# Reading a nanobody interface, one mutation at a time

The target is a Roadblock/LAMTOR2 domain-containing protein from a Candidatus Lokiarchaeota archaeon, and the sequence used may be just one domain of it. The binder is a 112-residue nanobody.

Target sequence: MDSIQIEKLSKELIKLETVLGIIGIVLVNRNGLTITSRVPRTINEKKMGALAATMFEAMETAIEELNEDIINITVEYDEYQLVVMGATNQVILVTLIEYNIDLGITLIEVEETLNIIQDLIRDDKNVD

Starting nanobody: EVQLVESGGGLVQAGGSLRLSCVASGILIDDDVLAWYRQPPGNERDWVATIFLDLTMYADSVKGRFTVSRDNAKNTLYLQMNSLEPEDTATYYCWDNDREIWGQGTLVTVSS

Co-folded model of the target and the binder:
């Protein structure tokens, strides 16, 4: 993934960051390595990304026999929520959201961003 | 000064094994996200494996043959490579993802 694509992806994360209730966003490769992020300084995006990628991969493996796709994985804590979504077969979107926010409206914005990210990213290693 | 230094590369016959080491100095790698990459001759650098704490991920081409591990007491990342194939011939690099630094690389040559 080249620096022009990363810059375009970063701009989309900046737009998503303006949505009420979003604390942070990490775009991570399924290999556990962060592509780009928008997080407060108190959050280690590298470690959060690696954890999210590992969890998503483990869950995909666990349900492989069901022949189903994961829509998202949500982890709820006392004060926030972590939502993990597959963007492509190589890229995962991780969103940290305040617990007191209506997820219905917030997830609409996250899903719109996910669609844009999908259009910006092609799975070059599998096709090209 | 912060460095990652790989070692353990060499010439090995197909079906053989090698263990690579990546020693960190100037930093502690304790809970960093660490990775191995490889660059086959004349090709781009490819991801091999990632480790974070005890969690590991592998490229499909090396699953079941390679094992990544860490020894925090020695400040060292390892790659155990078994059942080596000629296609595994490459310069192997360690990567500290938190600090965004590369090692200098160690050459592995697998002969048929």
């Amino acid at each position: 993934m080249d620096s022009i694509q990363i810059e375009k992806l970063s701009k989309e994360l900046i737009k998503l960051e303006t949505v009420l209730g979003i604390i942070g966003i990490v775009l991570v490769n399924r290999n556990g390595l962060t592509i780009t992020s928008r997080v407060p300084r108190t959050i280690n995006e590298k470690k959060m990304g690696a954890l999210a990628a590992t969890m998503f991969e483990a869950m995909e493996t666990a349900i492989e026999e069901l022949n189903e796709d994961i829509i998202n994985i949500t982890v709820e804590y006392d004060e926030y929520q972590l939502v993990v979504m597959g963007a492509t077969n190589q890229v995962i979107l991780v969103t940290l959201i305040e617990y007191n926010i209506d997820l219905g409206i917030t997830l609409i914005e996250v899903e719109e961003t996910l669609n844009i990210i999908q259009d910006l990213i092609r799975d070059d290693k599998n096709v090209d | 000064e912060v460095q990652l230094v790989e070692s353990g590369g060499g010439l090995v016959q197909a079906g053989g094994s090698l263990r690579l080491s990546c020693v960190a100095s100037g930093i502690l790698i304790d809970d960093d996200v660490l990775a191995w990459y490889r660059q086959p001759p004349g090709n781009e650098r490819d991801w091999v494996a990632t480790i974070f704490l005890d969690l590991t991920m592998y490229a499909d081409s090396v699953k079941g043959r390679f094992t990544v591990s860490r020894d925090n007491a020695k400040n060292t990342l390892y790659l155990q490579m078994n059942s080596l194939e000629p296609e595994d011939t490459a310069t192997y690099y360690c990567w500290d993802n938190d600090r965004e630094i590369w090692g200098q690389g160690t050459l592995v040559t697998v002969s048929s």

The site combines target loop residues R30, N31, G32, L33, T34 and N44 with helical residues E45, K46, K47, A50, L51, A53, T54 and E57. Numbering runs sequentially along each chain, not by an antibody scheme.

The structures and binding effects here, however plausible, are computed rather than measured. Each step mutates the working design, meaning the best nanobody so far, and is compared with it.

## Step 1: N97V

Binding-wise, the N97V variant is predicted to be severely impaired. In CDR3, N97 rests against target L33 and makes a backbone hydrogen bond to target K46. Valine yields no reliable pose, so its contacts are unknown. A nonpolar side chain that branches close to the backbone may distort this loop. N97 stays.

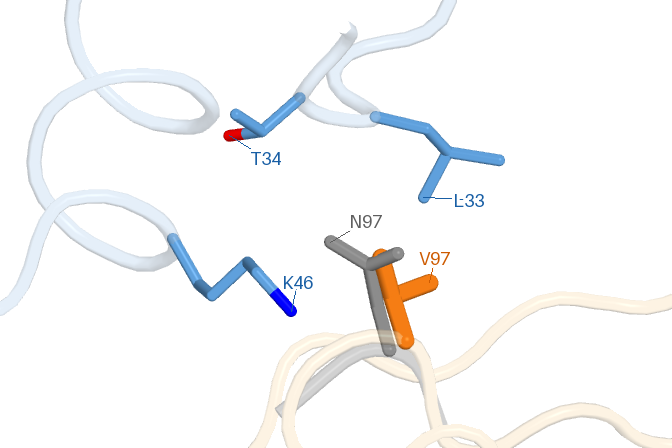
N97V laid onto the earlier pose near target L33, T34 and K46, with the old side chain gray, the new one orange and target residues blue. These views use one predicted model apiece and draw its polar contacts as dashes; the discussion ignores those that don't recur across predictions.

## Step 2: L55W

Per the model, L55W probably boosts affinity for the target. This CDR2 position lies against target T54 both before and after the mutation, so the contacts alone do not explain the gain. The broad tryptophan ring may cover more of the helix surface. W55 joins the working design.

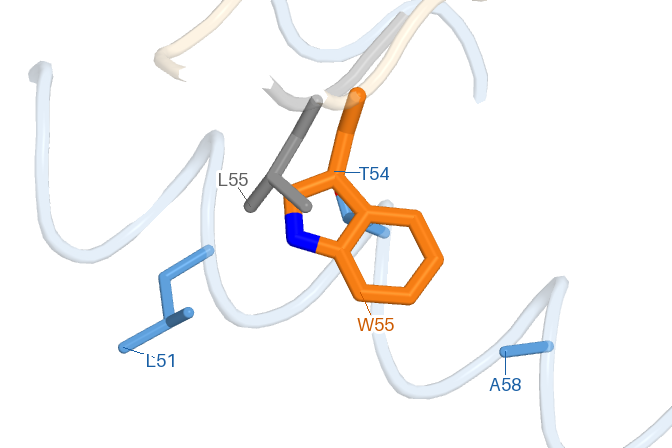
L55W beside target L51, T54 and A58.

## Step 3: V33A

The model suggests that V33A leaves affinity lower than before. V33, in CDR1, sits against target A50, whereas alanine only grazes A50 and G32. Elsewhere, binder D31, T50 and W95 gain contacts, while D98 loses its hydrogen bond to target N44. The smaller side chain likely leaves a gap that these adjustments cannot make up for. V33 stays.

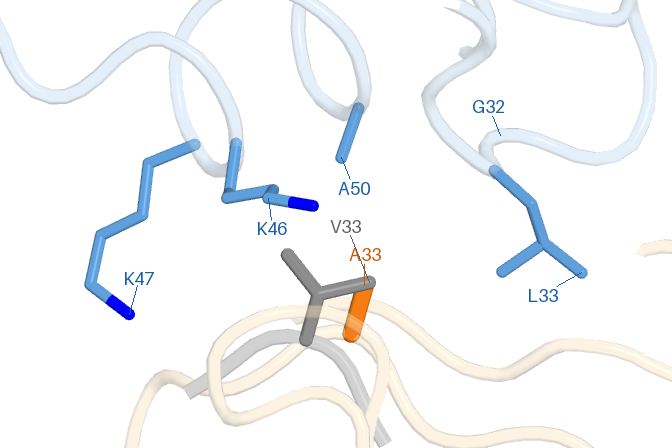
V33A among target G32, L33, K46, K47 and A50.

## Step 4: D98K

Binding-wise, the D98K variant is expected to be far weaker. D98, in CDR3, hydrogen-bonds to target N44 and forms a salt bridge with target K47. With lysine, the complex cannot be modelled with confidence. Reversing the charge presumably turns attraction to K47 into repulsion, with target K46 also close by. D98 is retained.

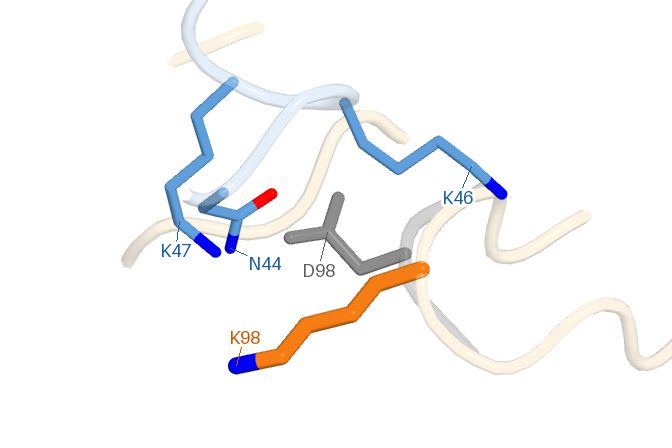
D98K laid onto the earlier pose near target N44, K46 and K47.

## Step 5: D32E

Per the model, D32E probably makes little difference to affinity. Either acid at this CDR1 position forms a salt bridge with target K47, although with glutamate the neighboring binder D31 loses its own bridge to that lysine. The longer side chain may simply change how the acids share K47. The working design keeps D32.

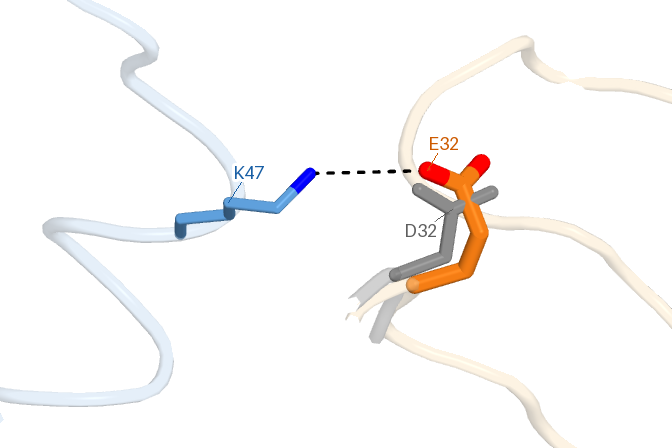
D32E beside target K47.

## Step 6: T50L

The model suggests that T50L leaves affinity far lower than before. T50, in CDR2, hydrogen-bonds to the backbone of target N31, and the leucine variant has no dependable pose. Leucine lacks a hydroxyl and takes up more room, so it may both remove the bond and crowd the target loop. T50 stays.

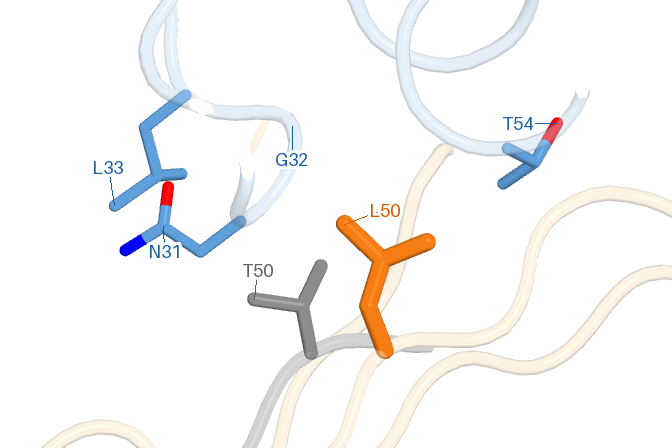
T50L near target N31, G32, L33 and T54.

## Step 7: M57R

Binding-wise, the M57R variant is predicted to be improved. In CDR2, M57 touches target N31, A53 and T54. Arginine instead forms a salt bridge with target E57, while binder W55 gains contact with target N31, G32 and A53. The benefit could come from the charge pair, from tryptophan settling into space that methionine vacates, or from both. R57 is carried forward.

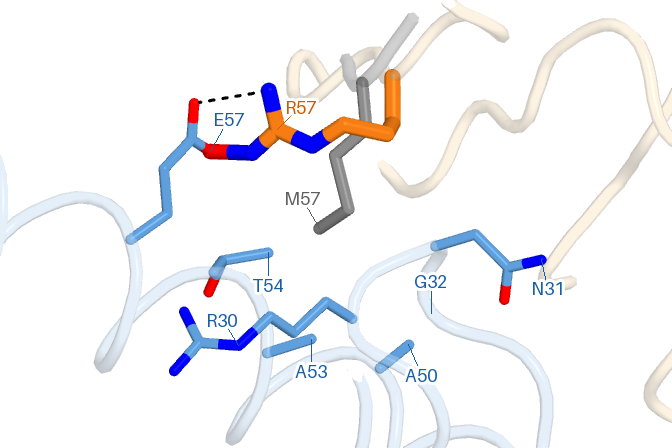
M57R with target R30, N31, G32, A53, T54 and E57.

## Step 8: E100Y

Per the model, E100Y probably lowers affinity sharply. E100, in CDR3, forms a salt bridge with target K46. Tyrosine still leans against that lysine but offers no countercharge. Binder N97 also loses its backbone hydrogen bond to K46, and W55 loses contact with target E57. An aromatic ring appears to be a poor substitute for the charge pair. E100 stays.

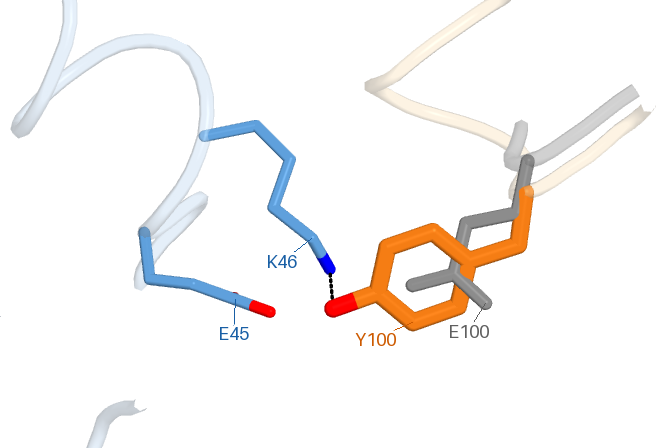
E100Y beside target E45 and K46.

## Step 9: R57D

The model suggests that R57D leaves affinity about where it was. The CDR2 arginine's salt bridge with target E57 gives way to an aspartate close to that same negative charge. This looks unfavorable, and the contacts do not explain why it is tolerated. It hints that the gain in step 7 owes more to making room for W55 than to the salt bridge. R57 remains.

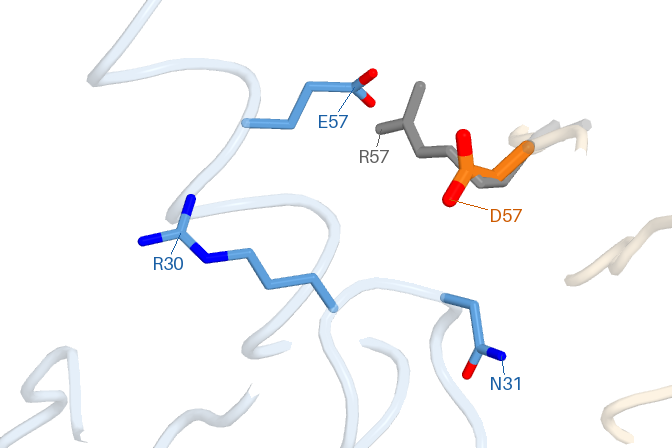
R57D near target R30, N31 and E57.

## Step 10: E100Q

Binding-wise, the E100Q variant is computed to be impaired. Glutamine preserves the shape of this CDR3 glutamate and still touches target K46, but the salt bridge disappears, as does binder N97's backbone hydrogen bond to K46. Because size hardly changes, this points to charge more clearly than the tyrosine result does. E100 is kept.

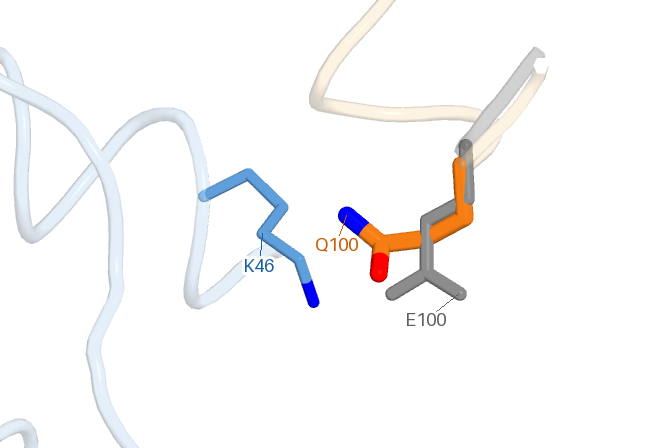
E100Q beside target K46.

## Step 11: V33Y

Per the model, V33Y probably causes a large drop in affinity. Valine fits against target A50, but tyrosine at this CDR1 position gives no trustworthy pose. Taken with the alanine result, this suggests a snug space that alanine underfills and tyrosine overfills. V33 stays.

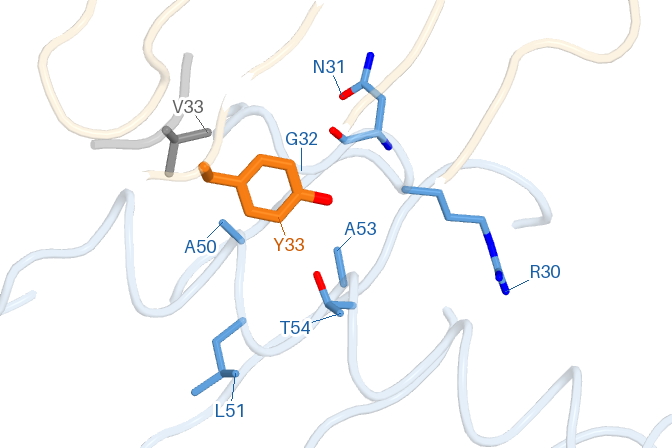
V33Y among target N31, G32, A50, L51, A53 and T54.

## Step 12: N97D

The model suggests that N97D leaves affinity higher than before. Aspartate preserves the CDR3 asparagine's contact with target L33 and its backbone hydrogen bond to K46. It adds a salt bridge with K46 and a hydrogen bond to the backbone of target T34. Unlike valine, it keeps the original shape and stays polar, which likely lets its charge reach the lysine without disturbing the fit. D97 enters the working design.

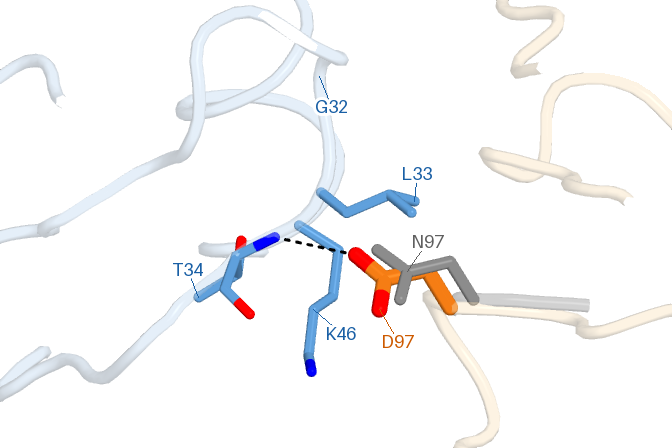
N97D with target G32, L33, T34 and K46.

## Step 13: A35L

Binding-wise, the A35L variant is predicted to be much weaker. A35, in CDR1, lies against target L33, and with leucine the nanobody cannot be placed confidently. More hydrophobic surface helps only where there is room for it, and here the target's own leucine probably fills the space already. A35 is retained.

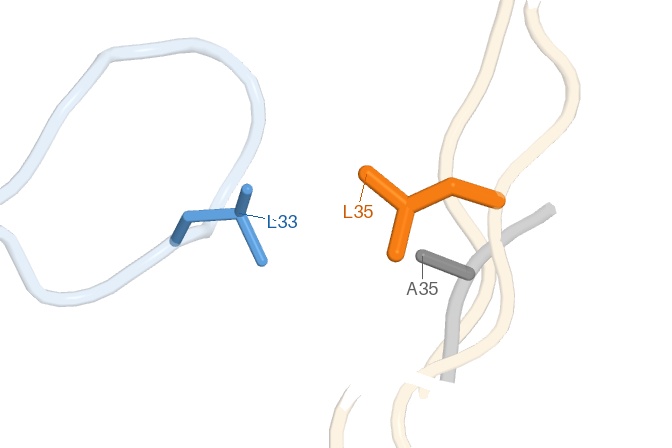
A35L beside target L33.

## Step 14: T50D

Per the model, T50D probably lowers affinity greatly. The CDR2 threonine hydrogen-bonds to the backbone of target N31, while aspartate gives no credible pose. Polarity alone seems insufficient: a carboxylate cannot donate a hydrogen bond as a hydroxyl can, and its charge is costly to bury. T50 stays.

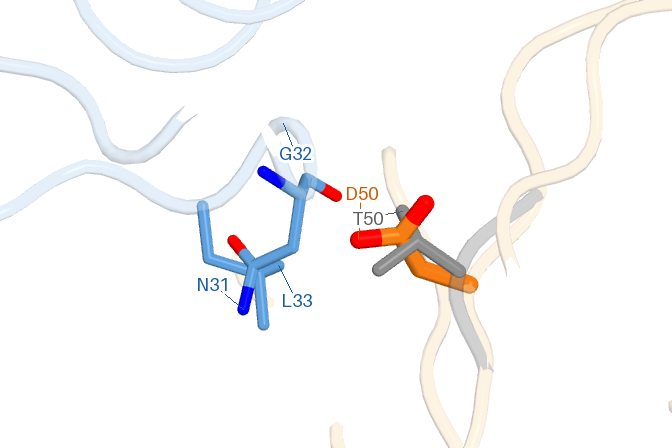
T50D laid onto the earlier pose near target N31, G32 and L33.

## Step 15: W55L

The model suggests that W55L leaves affinity lower than before. By now the CDR2 tryptophan spans target N31, G32, A53, T54 and E57, and hydrogen-bonds to E57. Returning to leucine leaves only the contact with T54. This agrees with step 2 and suggests that the ring's breadth matters, perhaps helped by its NH group. W55 is kept.

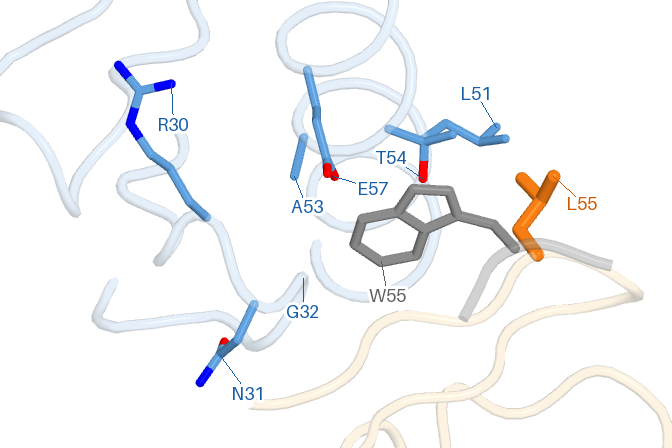
W55L with target N31, G32, A53, T54 and E57.

## Step 16: D31L

Binding-wise, the D31L variant is expected to be badly impaired. D31, in CDR1, lies along target K47 and forms a salt bridge with it, whereas leucine only brushes the lysine. Binder R57 and D97 also lose their hydrogen bonds to the backbones of target R30 and T34, respectively. Removing this acid may unsettle the wider interface. Step 5 tolerates losing the same bridge, perhaps because the charge itself remains there. D31 stays.

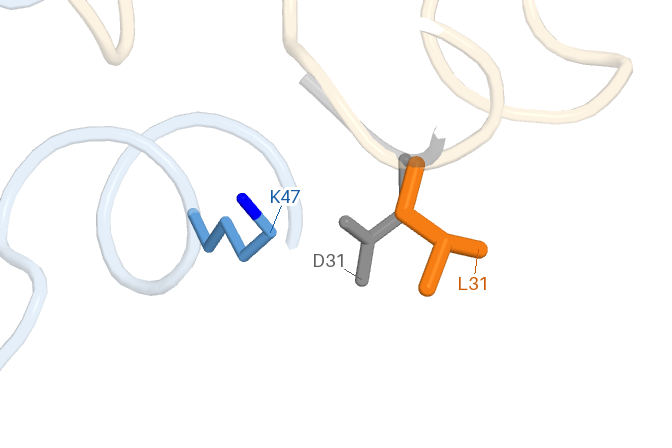
D31L beside target K47.

## Step 17: T50H

Per the model, T50H probably reduces affinity steeply. Histidine could in principle replace the CDR2 threonine's hydrogen bond to the backbone of target N31, yet no convincing pose emerges. Its ring may be too bulky. With leucine and aspartate faring similarly, the position seems to need a side chain that is small, neutral and polar. T50 remains.

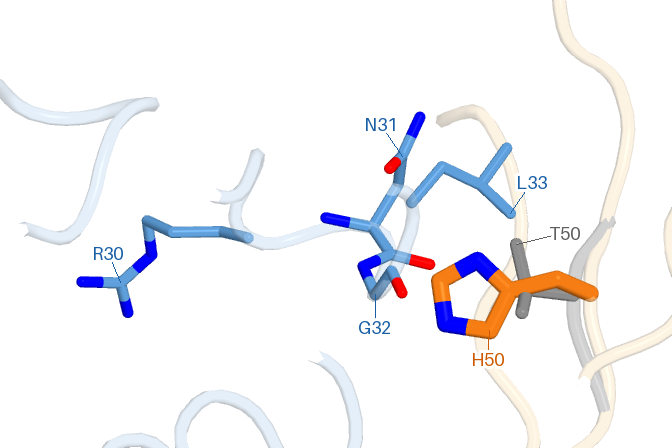
T50H laid onto the earlier pose near target R30, N31, G32 and L33.

## Step 18: F52L

The model suggests that F52L leaves affinity lower than before. F52, in CDR2, covers target K47, A50 and L51. Leucine retains A50 and L51 but no longer reaches K47. The flat ring probably earns its advantage by lying against the hydrocarbon portion of the lysine side chain. F52 stays.

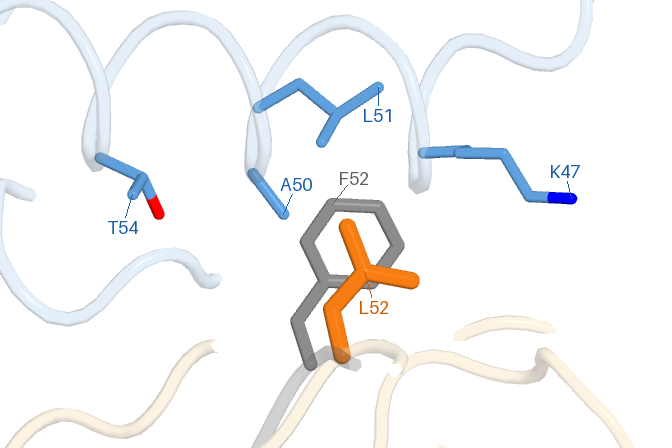
F52L with target K47, A50, L51 and T54.

## The final design and what the target wants

The best design carries L55W, M57R and N97D. It is predicted to bind far better than the starting nanobody, and its interface is modelled with confidence.

Final nanobody: EVQLVESGGGLVQAGGSLRLSCVASGILIDDDVLAWYRQPPGNERDWVATIFLDWTRYADSVKGRFTVSRDNAKNTLYLQMNSLEPEDTATYYCWDDDREIWGQGTLVTVSS

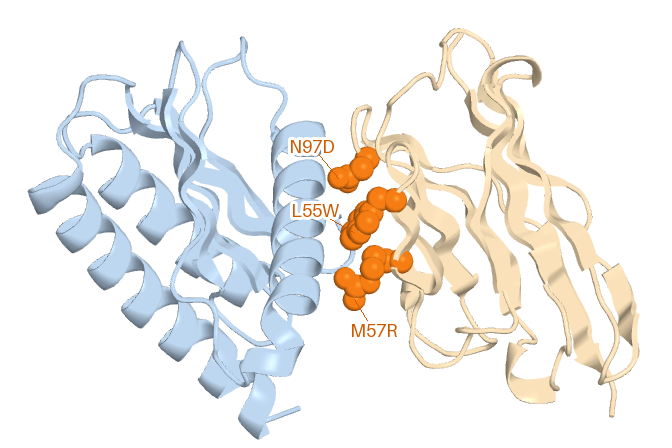
The final complex, with the target pale blue, the binder pale orange and the side chains that differ from the start as orange spheres.

The predictions favor acidic side chains around the target's lysines. Binder D31, D32 and D98 face K47, while D97 and E100 face K46, with E100 preferred despite the nearby target E45. Glutamate is tolerated at binder position 32, but removing or reversing the charge at 31, 98 or 100 is disfavored.

Along the target helix, they favor aromatic coverage from binder F52 and W55, where leucine does less well. Binder position 57 looks more permissive: arginine, which in the final model hydrogen-bonds to the backbone of target R30, performs about the same as aspartate.

Around target N31, L33 and A50, the predictions favor a close fit: valine at binder position 33, alanine at 35 and threonine's small hydroxyl-bearing side chain at 50. Framework residues Y37 and W47 also touch target L33 and N31, respectively, but remain untested. The modelled results argue against adding bulk at 33, 35 or 50, shrinking V33, putting an acid at 50 or placing valine at 97.